# Changing a nanobody against the flagellar protein FliT

The target is the flagellar protein FliT from Pseudogulbenkiania.

Target sequence: MDEDVGLSSQVMKLAHITEAMLAAASNAEWERFTELDIERDAHYRQVILEVDAPALANSPELREVLDTVVTQSREIESLLIERCAELQYSLSLTNRQQKLQKIYR

Starting nanobody, numbered sequentially along the chain: QVQLVESGGGLVQAGGSLRLSCAASGITVSDSSFGWYRQAPGKERELVAGILPGNGLTYYADSVKGRFTISRDNAKNTVYLQMNSLKPEDTAVYYCAAWTYSPGSADYWGQGTQVTVSS

Predicted complex (target, then binder):
Amino acid sequence: MDEDVGLSSQVMKLAHITEAMLAAASNAEWERFTELDIERDAHYRQVILEVDAPALANSPELREVLDTVVTQSREIESLLIERCAELQYSLSLTNRQQKLQKIYR
Amino acid sequence: QVQLVESGGGLVQAGGSLRLSCAASGITVSDSSFGWYRQAPGKERELVAGILPGNGLTYYADSVKGRFTISRDNAKNTVYLQMNSLKPEDTAVYYCAAWTYSPGSADYWGQGTQVTVSS
């Protein structure tokens, strides 16, 4: 049983997880997103250890897959920024409600 | 009880074509990612082609790009590798793998099918 047979398979697994994370974020499935992010981190570390300029120069197909991962990761970042802003707004409303309740008791 | 069963290998003349099949059970092909690997004697196993679920981002090794095509048939729960313009250097045992993305989990592998390309 062979878990890992090279850089290209690790890059494809990273691409799979990234696509799944983008779908989860797009559908506001944040618990699923968090689970996938943990799994992605492990694959991301393996890819970083093995990817270098000669490997990418010798494999345009591998570069294309990684470019897709980068593009999708930027889309994920935008959705996370938007999510954080929504949560900050909701917390602000909760704090105002608590202050009003103290005043009007 | 994931099982992958390859078929379609054999002996073929250079310039010929073969279509490999990977019939899956215990997993759903439309929801999974797959790779076709090959291993020639004395060489390391290499990823030849890969396919993701959904819109199906694909990968091909430079040595086979333009000659090989990975595809799936969700109704038959089967992944294919169409191999055209075969060369003697394509001679290898070809394996289908279903990738898992949990770091501690092993991928699922078929038993392999021999492809021999004669001059």

All structures and binding outcomes here come from computation, and none was measured.

## 1. S33R/Y101S

In the starting binder, S33 in CDR1 hydrogen-bonded to the target's H16. Y101 in CDR3 lay against the target's H16 and I17 and made hydrogen bonds to R32 and, through backbone, H43.

Predicted binding was far weaker, and the variant could not be placed reliably. Arginine may crowd H16, while serine gives up a broad ring surface, but either change could be responsible.

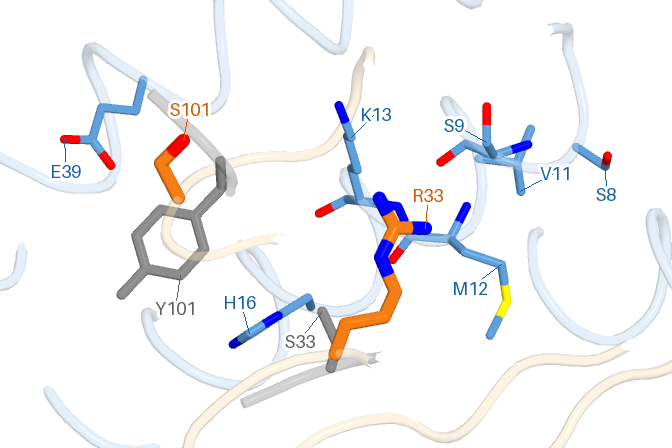
S33R and Y101S near the target's M12, K13 and H16, overlaid on the earlier pose, with old side chains gray, new ones orange and target residues blue. Dashes in these pictures mark polar contacts in a single prediction; a bond that most other predictions lack is treated as absent in the text.

## 2. N55S/S105D

The binder's N55, in CDR2, only grazed the target's E19, and S105 in CDR3 had no lasting contact.

This variant ranked higher and became the running best. S55 hydrogen-bonded to E19 through both side chain and backbone, and the binder's framework R45 reached the target's V5. A short hydroxyl suits a nearby carboxylate, so serine is the likelier contributor, although D105, which stayed off the target, was never tested separately.

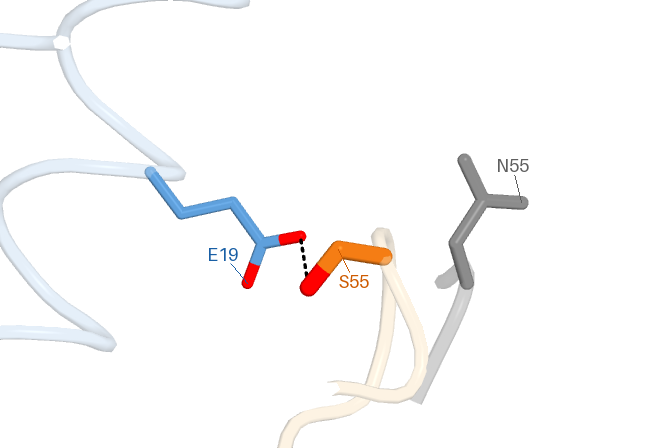
N55S beside the target's E19.

## 3. S32E/G104S

Neither the binder's S32 in CDR1 nor its G104 in CDR3 touched the target consistently.

The variant ranked far lower, with no trustworthy pose. Contacts do not explain this. CDR3 might need glycine's backbone freedom, or the added negative charge might be unwelcome near an acidic target.

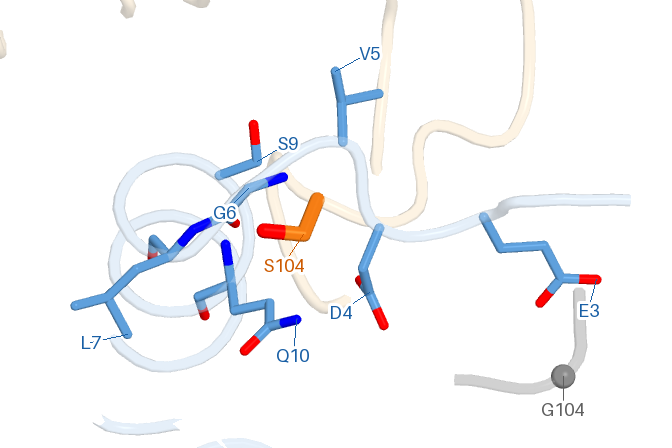
G104S near the target's E3 to L7, S9 and Q10, overlaid on the earlier pose.

## 4. L57F/Y101R

The binder's L57, in CDR2, rested on the target's V65 and T68. In the running best, Y101 covered the target's H16, I17 and L36.

Predicted binding became much weaker, and the binder's placement was uncertain. Arginine would bring charge to a largely nonpolar patch, and phenylalanine may be too bulky for leucine's spot, but their effects cannot be separated.

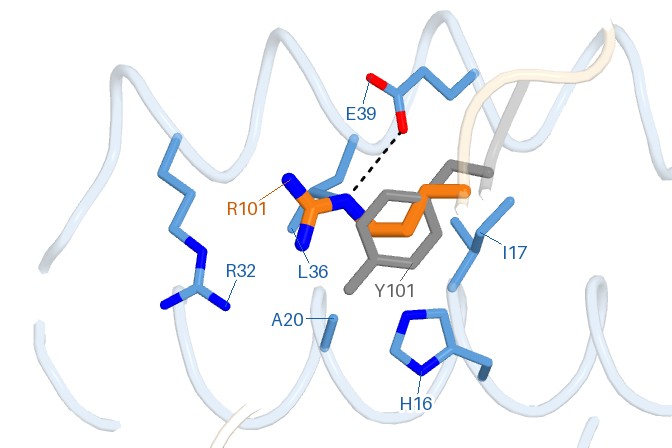
Y101R among the target's H16, I17, A20, R32, L36 and E39.

## 5. G54L/S102Y

In the binder's CDR2, G54 brushed the target's E19, while S102 in CDR3 hydrogen-bonded to the target's E39.

Predicted binding was stronger, and both changes were carried forward. L54 leaned on E19 and made a backbone hydrogen bond to it, and Y102 lay against E39 in place of the old bond. The binder's Y59 also reached the target's V65, and Y60 formed a backbone hydrogen bond with E61, though R45 lost V5. Glutamate has a nonpolar stem, and covering it may have helped at either site.

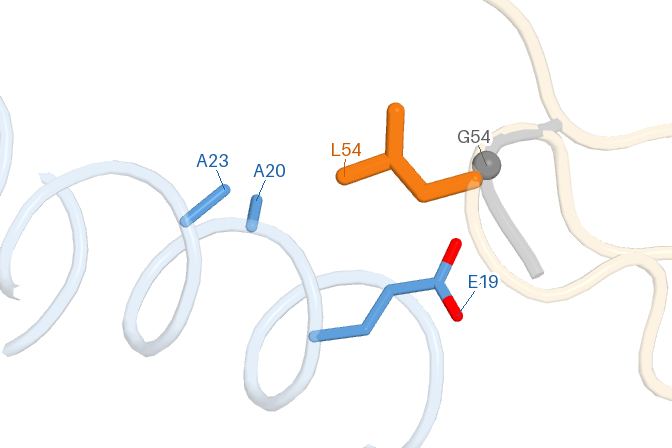
G54L beside the target's E19, A20 and A23.

## 6. T100I/D107N

Both binder positions are in CDR3 and faced the target's K13: T100 touched it lightly, and D107 formed a salt bridge with it.

The pair ranked lower than the running best. N107 kept only a faint contact with K13, and I100 merely skimmed the target's H16. Asparagine has aspartate's shape without its charge, so the lost salt bridge is a plausible cause. A new contact between the binder's P103 and the target's E35 did not compensate.

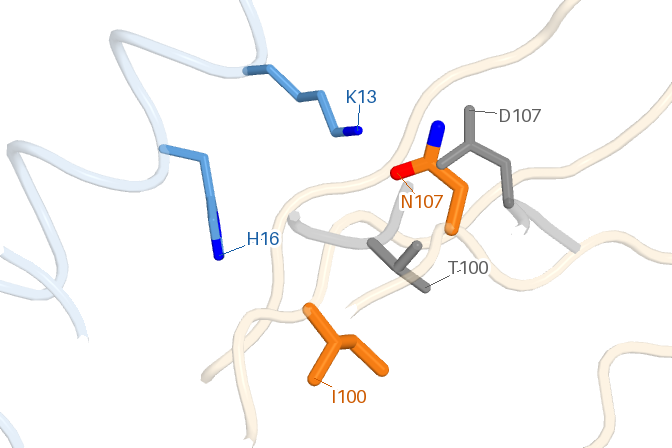
T100I and D107N with the target's K13 and H16.

## 7. L54G/P103E

The binder's L54 lay along the target's E19 and bonded to it through backbone. P103, in CDR3, sat against the target's E39.

Predicted binding weakened. G54 kept the backbone bond but lost the packing, and E103 made no steady contact. The binder's D105 ended up near the like-charged E39, and Y60 lost its bond to the target's E61. Less covered surface and more charge repulsion could both have contributed.

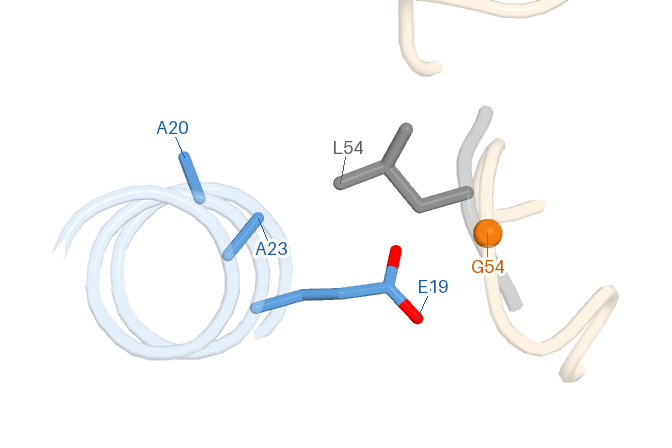
L54G next to the target's E19, A20 and A23.

## 8. S55N/L57V

The binder's S55 held the target's E19 with side-chain and backbone hydrogen bonds, and L57 touched the target's V65 and T68.

This variant ranked lower. N55 only grazed the target's E19 and Q72, while V57 lost V65 and scarcely reached T68. Asparagine again failed to make serine's bonds, and valine, a carbon shorter than leucine, seems to lack the reach.

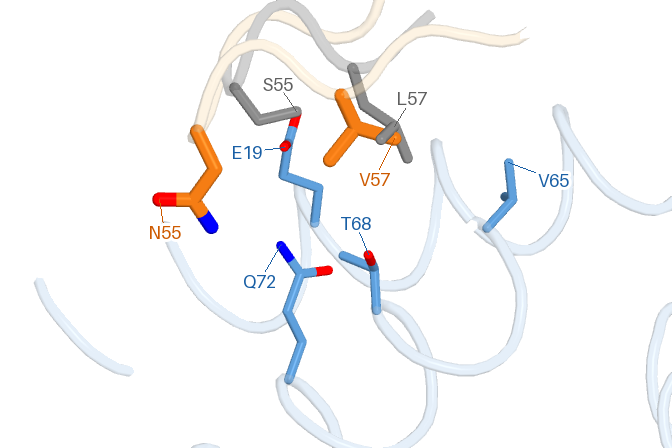
S55N and L57V with the target's E19, V65, T68 and Q72.

## 9. L54D/Y59L

The binder's L54 covered the target's E19. Y59, also in CDR2, spanned the target's S8, M12, E61, L62 and V65.

The result was weaker predicted binding. D54 retained the backbone bond but put a negative charge beside E19. L59 kept most of tyrosine's neighbors, trading the target's L62 for V11 and adding a backbone bond to E61. Repulsion at position 54 is the simpler explanation, though losing the ring may also have mattered.

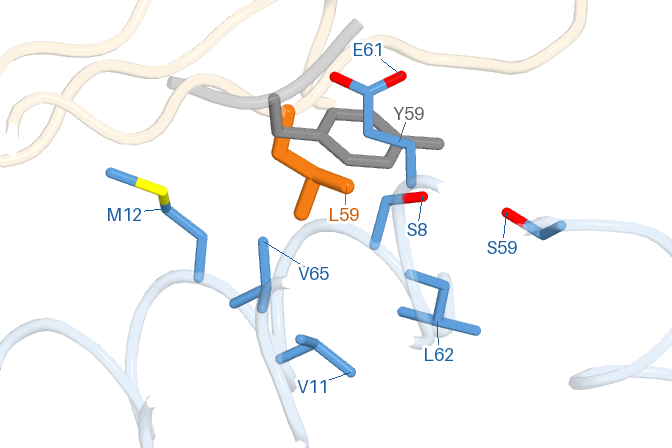
Y59L among the target's S8, V11, M12, E61, L62 and V65.

## 10. G50Y/L54Y

G50, in the binder's CDR2, had a marginal contact with the target's M12, and L54 sat on the target's E19.

The variant ranked far lower. Y50 pressed against M12, but the binder's W99 lost its own contact with that methionine. Y54 kept the E19 contacts and added the target's A20. The ring at position 50 may have displaced a better partner for M12, although neither tyrosine was tested alone.

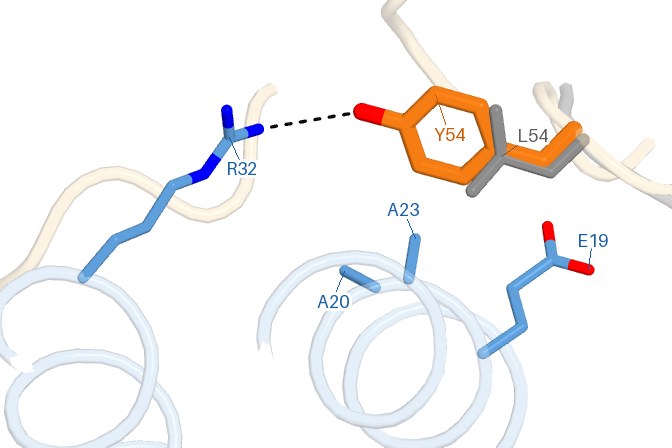
L54Y with the target's E19, A20, A23 and R32.

## 11. S33L/L52H

The binder's S33 hydrogen-bonded to the target's H16, and L52 in CDR2 nestled among the target's M12, A15, H16 and E19.

Predicted binding was much weaker. L33 touched M12, K13 and H16 but could not make the hydrogen bond. H52 kept leucine's neighbors and bonded to the backbone of M12. Meanwhile, the binder's W99 left M12 for the target's I17 and H43, S55 lost its backbone bond to E19, and Y59 lost V65. Extra bulk and altered polarity probably disturbed a closely fitted center.

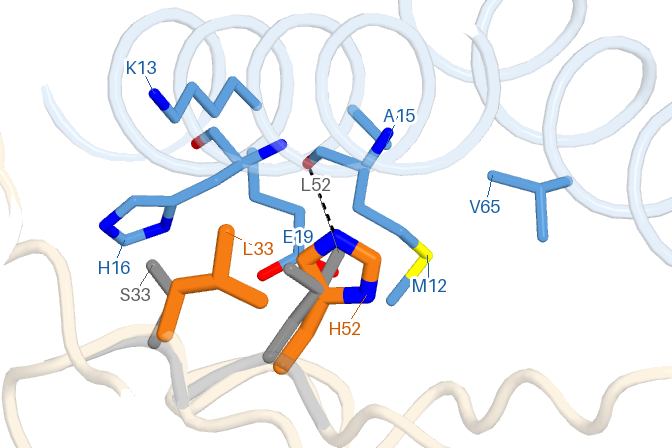
S33L and L52H around the target's M12, K13, A15, H16 and E19.

## 12. L52I/L57A

The binder's L52 contacted the target's M12, A15, H16 and E19, and L57 contacted V65 and T68.

These changes ranked far below the running best. I52 no longer reached H16, and A57 fell out of contact with the target. The binder's Y59 and Y60 also lost the target's V65 and E61, respectively. Isoleucine branches closer to the backbone and alanine is much shorter, so leucine's shape may matter at both sites.

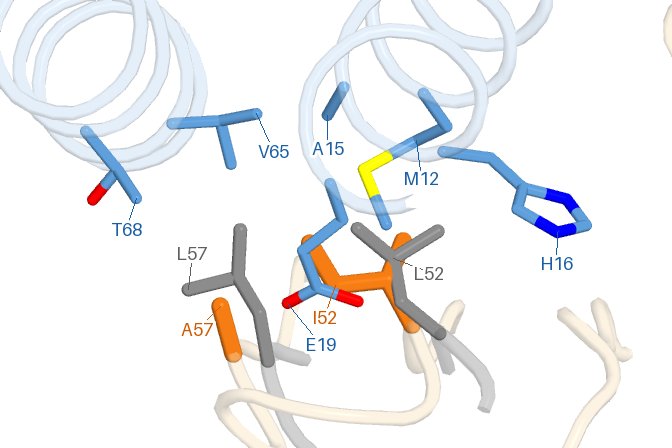
L52I and L57A with the target's M12, A15, H16, E19, V65 and T68.

## 13. Y59N/D107Q

The binder's Y59 bridged the target's S8 and M12 to E61, L62 and V65, while D107 paired with the target's K13.

Predicted binding was far weaker, and no dependable pose emerged. A small polar residue is unlikely to cover tyrosine's patch, and neutral glutamine cannot form a salt bridge. Either loss, or both, could account for the result.

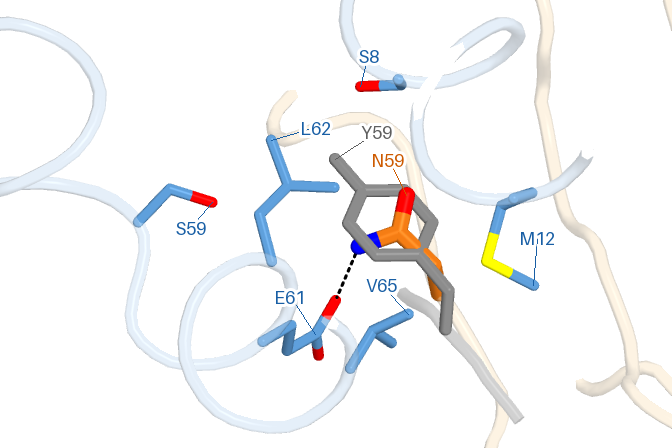
Y59N among the target's S8, M12, E61, L62 and V65.

## 14. P53A/Y101L

P53, in the binder's CDR2, rested against the target's H16. Y101 now touched the target's H16, I17, L36 and E39.

The variant ranked higher and took over as the running best. A53 made a backbone hydrogen bond to the target's E19, plausibly using the amide hydrogen that proline lacks. L101 kept H16, I17 and L36 and exchanged E39 for A20, a more nonpolar setting that should suit leucine. The binder's R45 regained the target's V5 and P103 reached I38, though Y60 lost its bond to E61. Either change may deserve the credit.

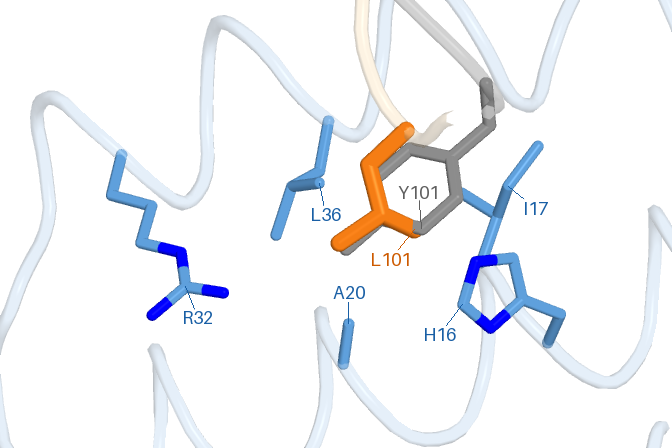
Y101L with the target's H16, I17, A20, R32 and L36, with the old binder overlaid on the new pose.

## 15. Y102N/P103N

By this point the binder's Y102 only brushed the target's E39, while P103 lay against I38 and E39.

Predicted binding was about the same, and the running best was kept. N102 remained marginal, and N103 replaced proline's packing with a backbone hydrogen bond to E39. This edge of the interface appears to tolerate neutral polar residues.

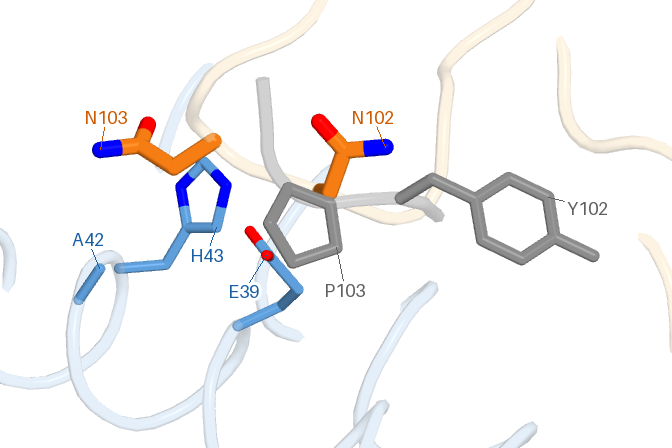
Y102N and P103N near the target's E39, A42 and H43, with the old binder overlaid on the new pose.

## 16. L54Y/S55G

The binder's L54 and S55 both bonded to the target's E19 through backbone, with leucine adding packing and serine a side-chain hydrogen bond.

This variant ranked lower. Y54 preserved the E19 contacts and extended to the target's A23, but G55 lost its bonds, and the binder's R45 left the target's V5. Removing the hydroxyl is a likely cause, though tyrosine at 54 also appeared in an earlier lower-ranked variant.

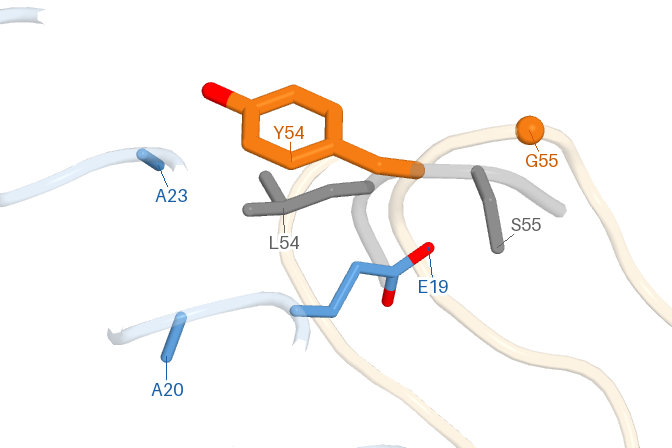
L54Y and S55G beside the target's E19, A20 and A23.

## What FliT wants from a binder

The overall best was variant 14, carrying P53A/G54L/N55S/Y101L/S102Y/S105D. It ranked far higher than the start, and its interface was predicted with confidence.

Final sequence: QVQLVESGGGLVQAGGSLRLSCAASGITVSDSSFGWYRQAPGKERELVAGILALSGLTYYADSVKGRFTISRDNAKNTVYLQMNSLKPEDTAVYYCAAWTLYPGDADYWGQGTQVTVSS

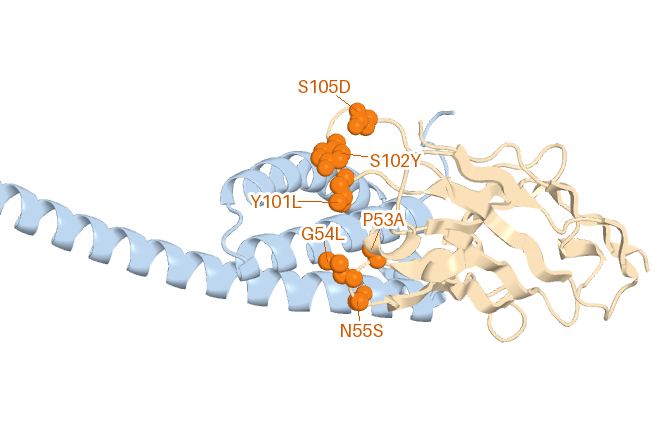
The final complex, with the target pale blue, the binder pale orange and side chains that differ from the start as orange spheres.

Because changes came in pairs, preferences at single positions are inferences. The predictions favor a close fit along the target helix bearing M12, H16 and E19. The binder's L52 and W99 cover M12 and H16, with a small hydroxyl at 33 bonding to H16. E19 takes backbone hydrogen bonds from binder positions 53 to 55, where alanine, leucine and serine did best.

On either side, the predictions favor nonpolar coverage: the binder's L101 on the target's I17, A20 and L36, L57 on V65 and T68, and Y59 between M12 and L62. Charged residues belong opposite their complements, with the binder's D107 facing the target's K13 and framework K65 facing E61. The framework's Y37, R45 and L47 cover the target's N-terminal stretch, while binder positions 102 and 103 look more forgiving.

The predictions argue against acidic residues near the target's E19 or E39 and against extra bulk at binder positions 33 and 50. They also disfavor shortening L57, making position 101 small or charged, and removing the charge that meets the target's K13.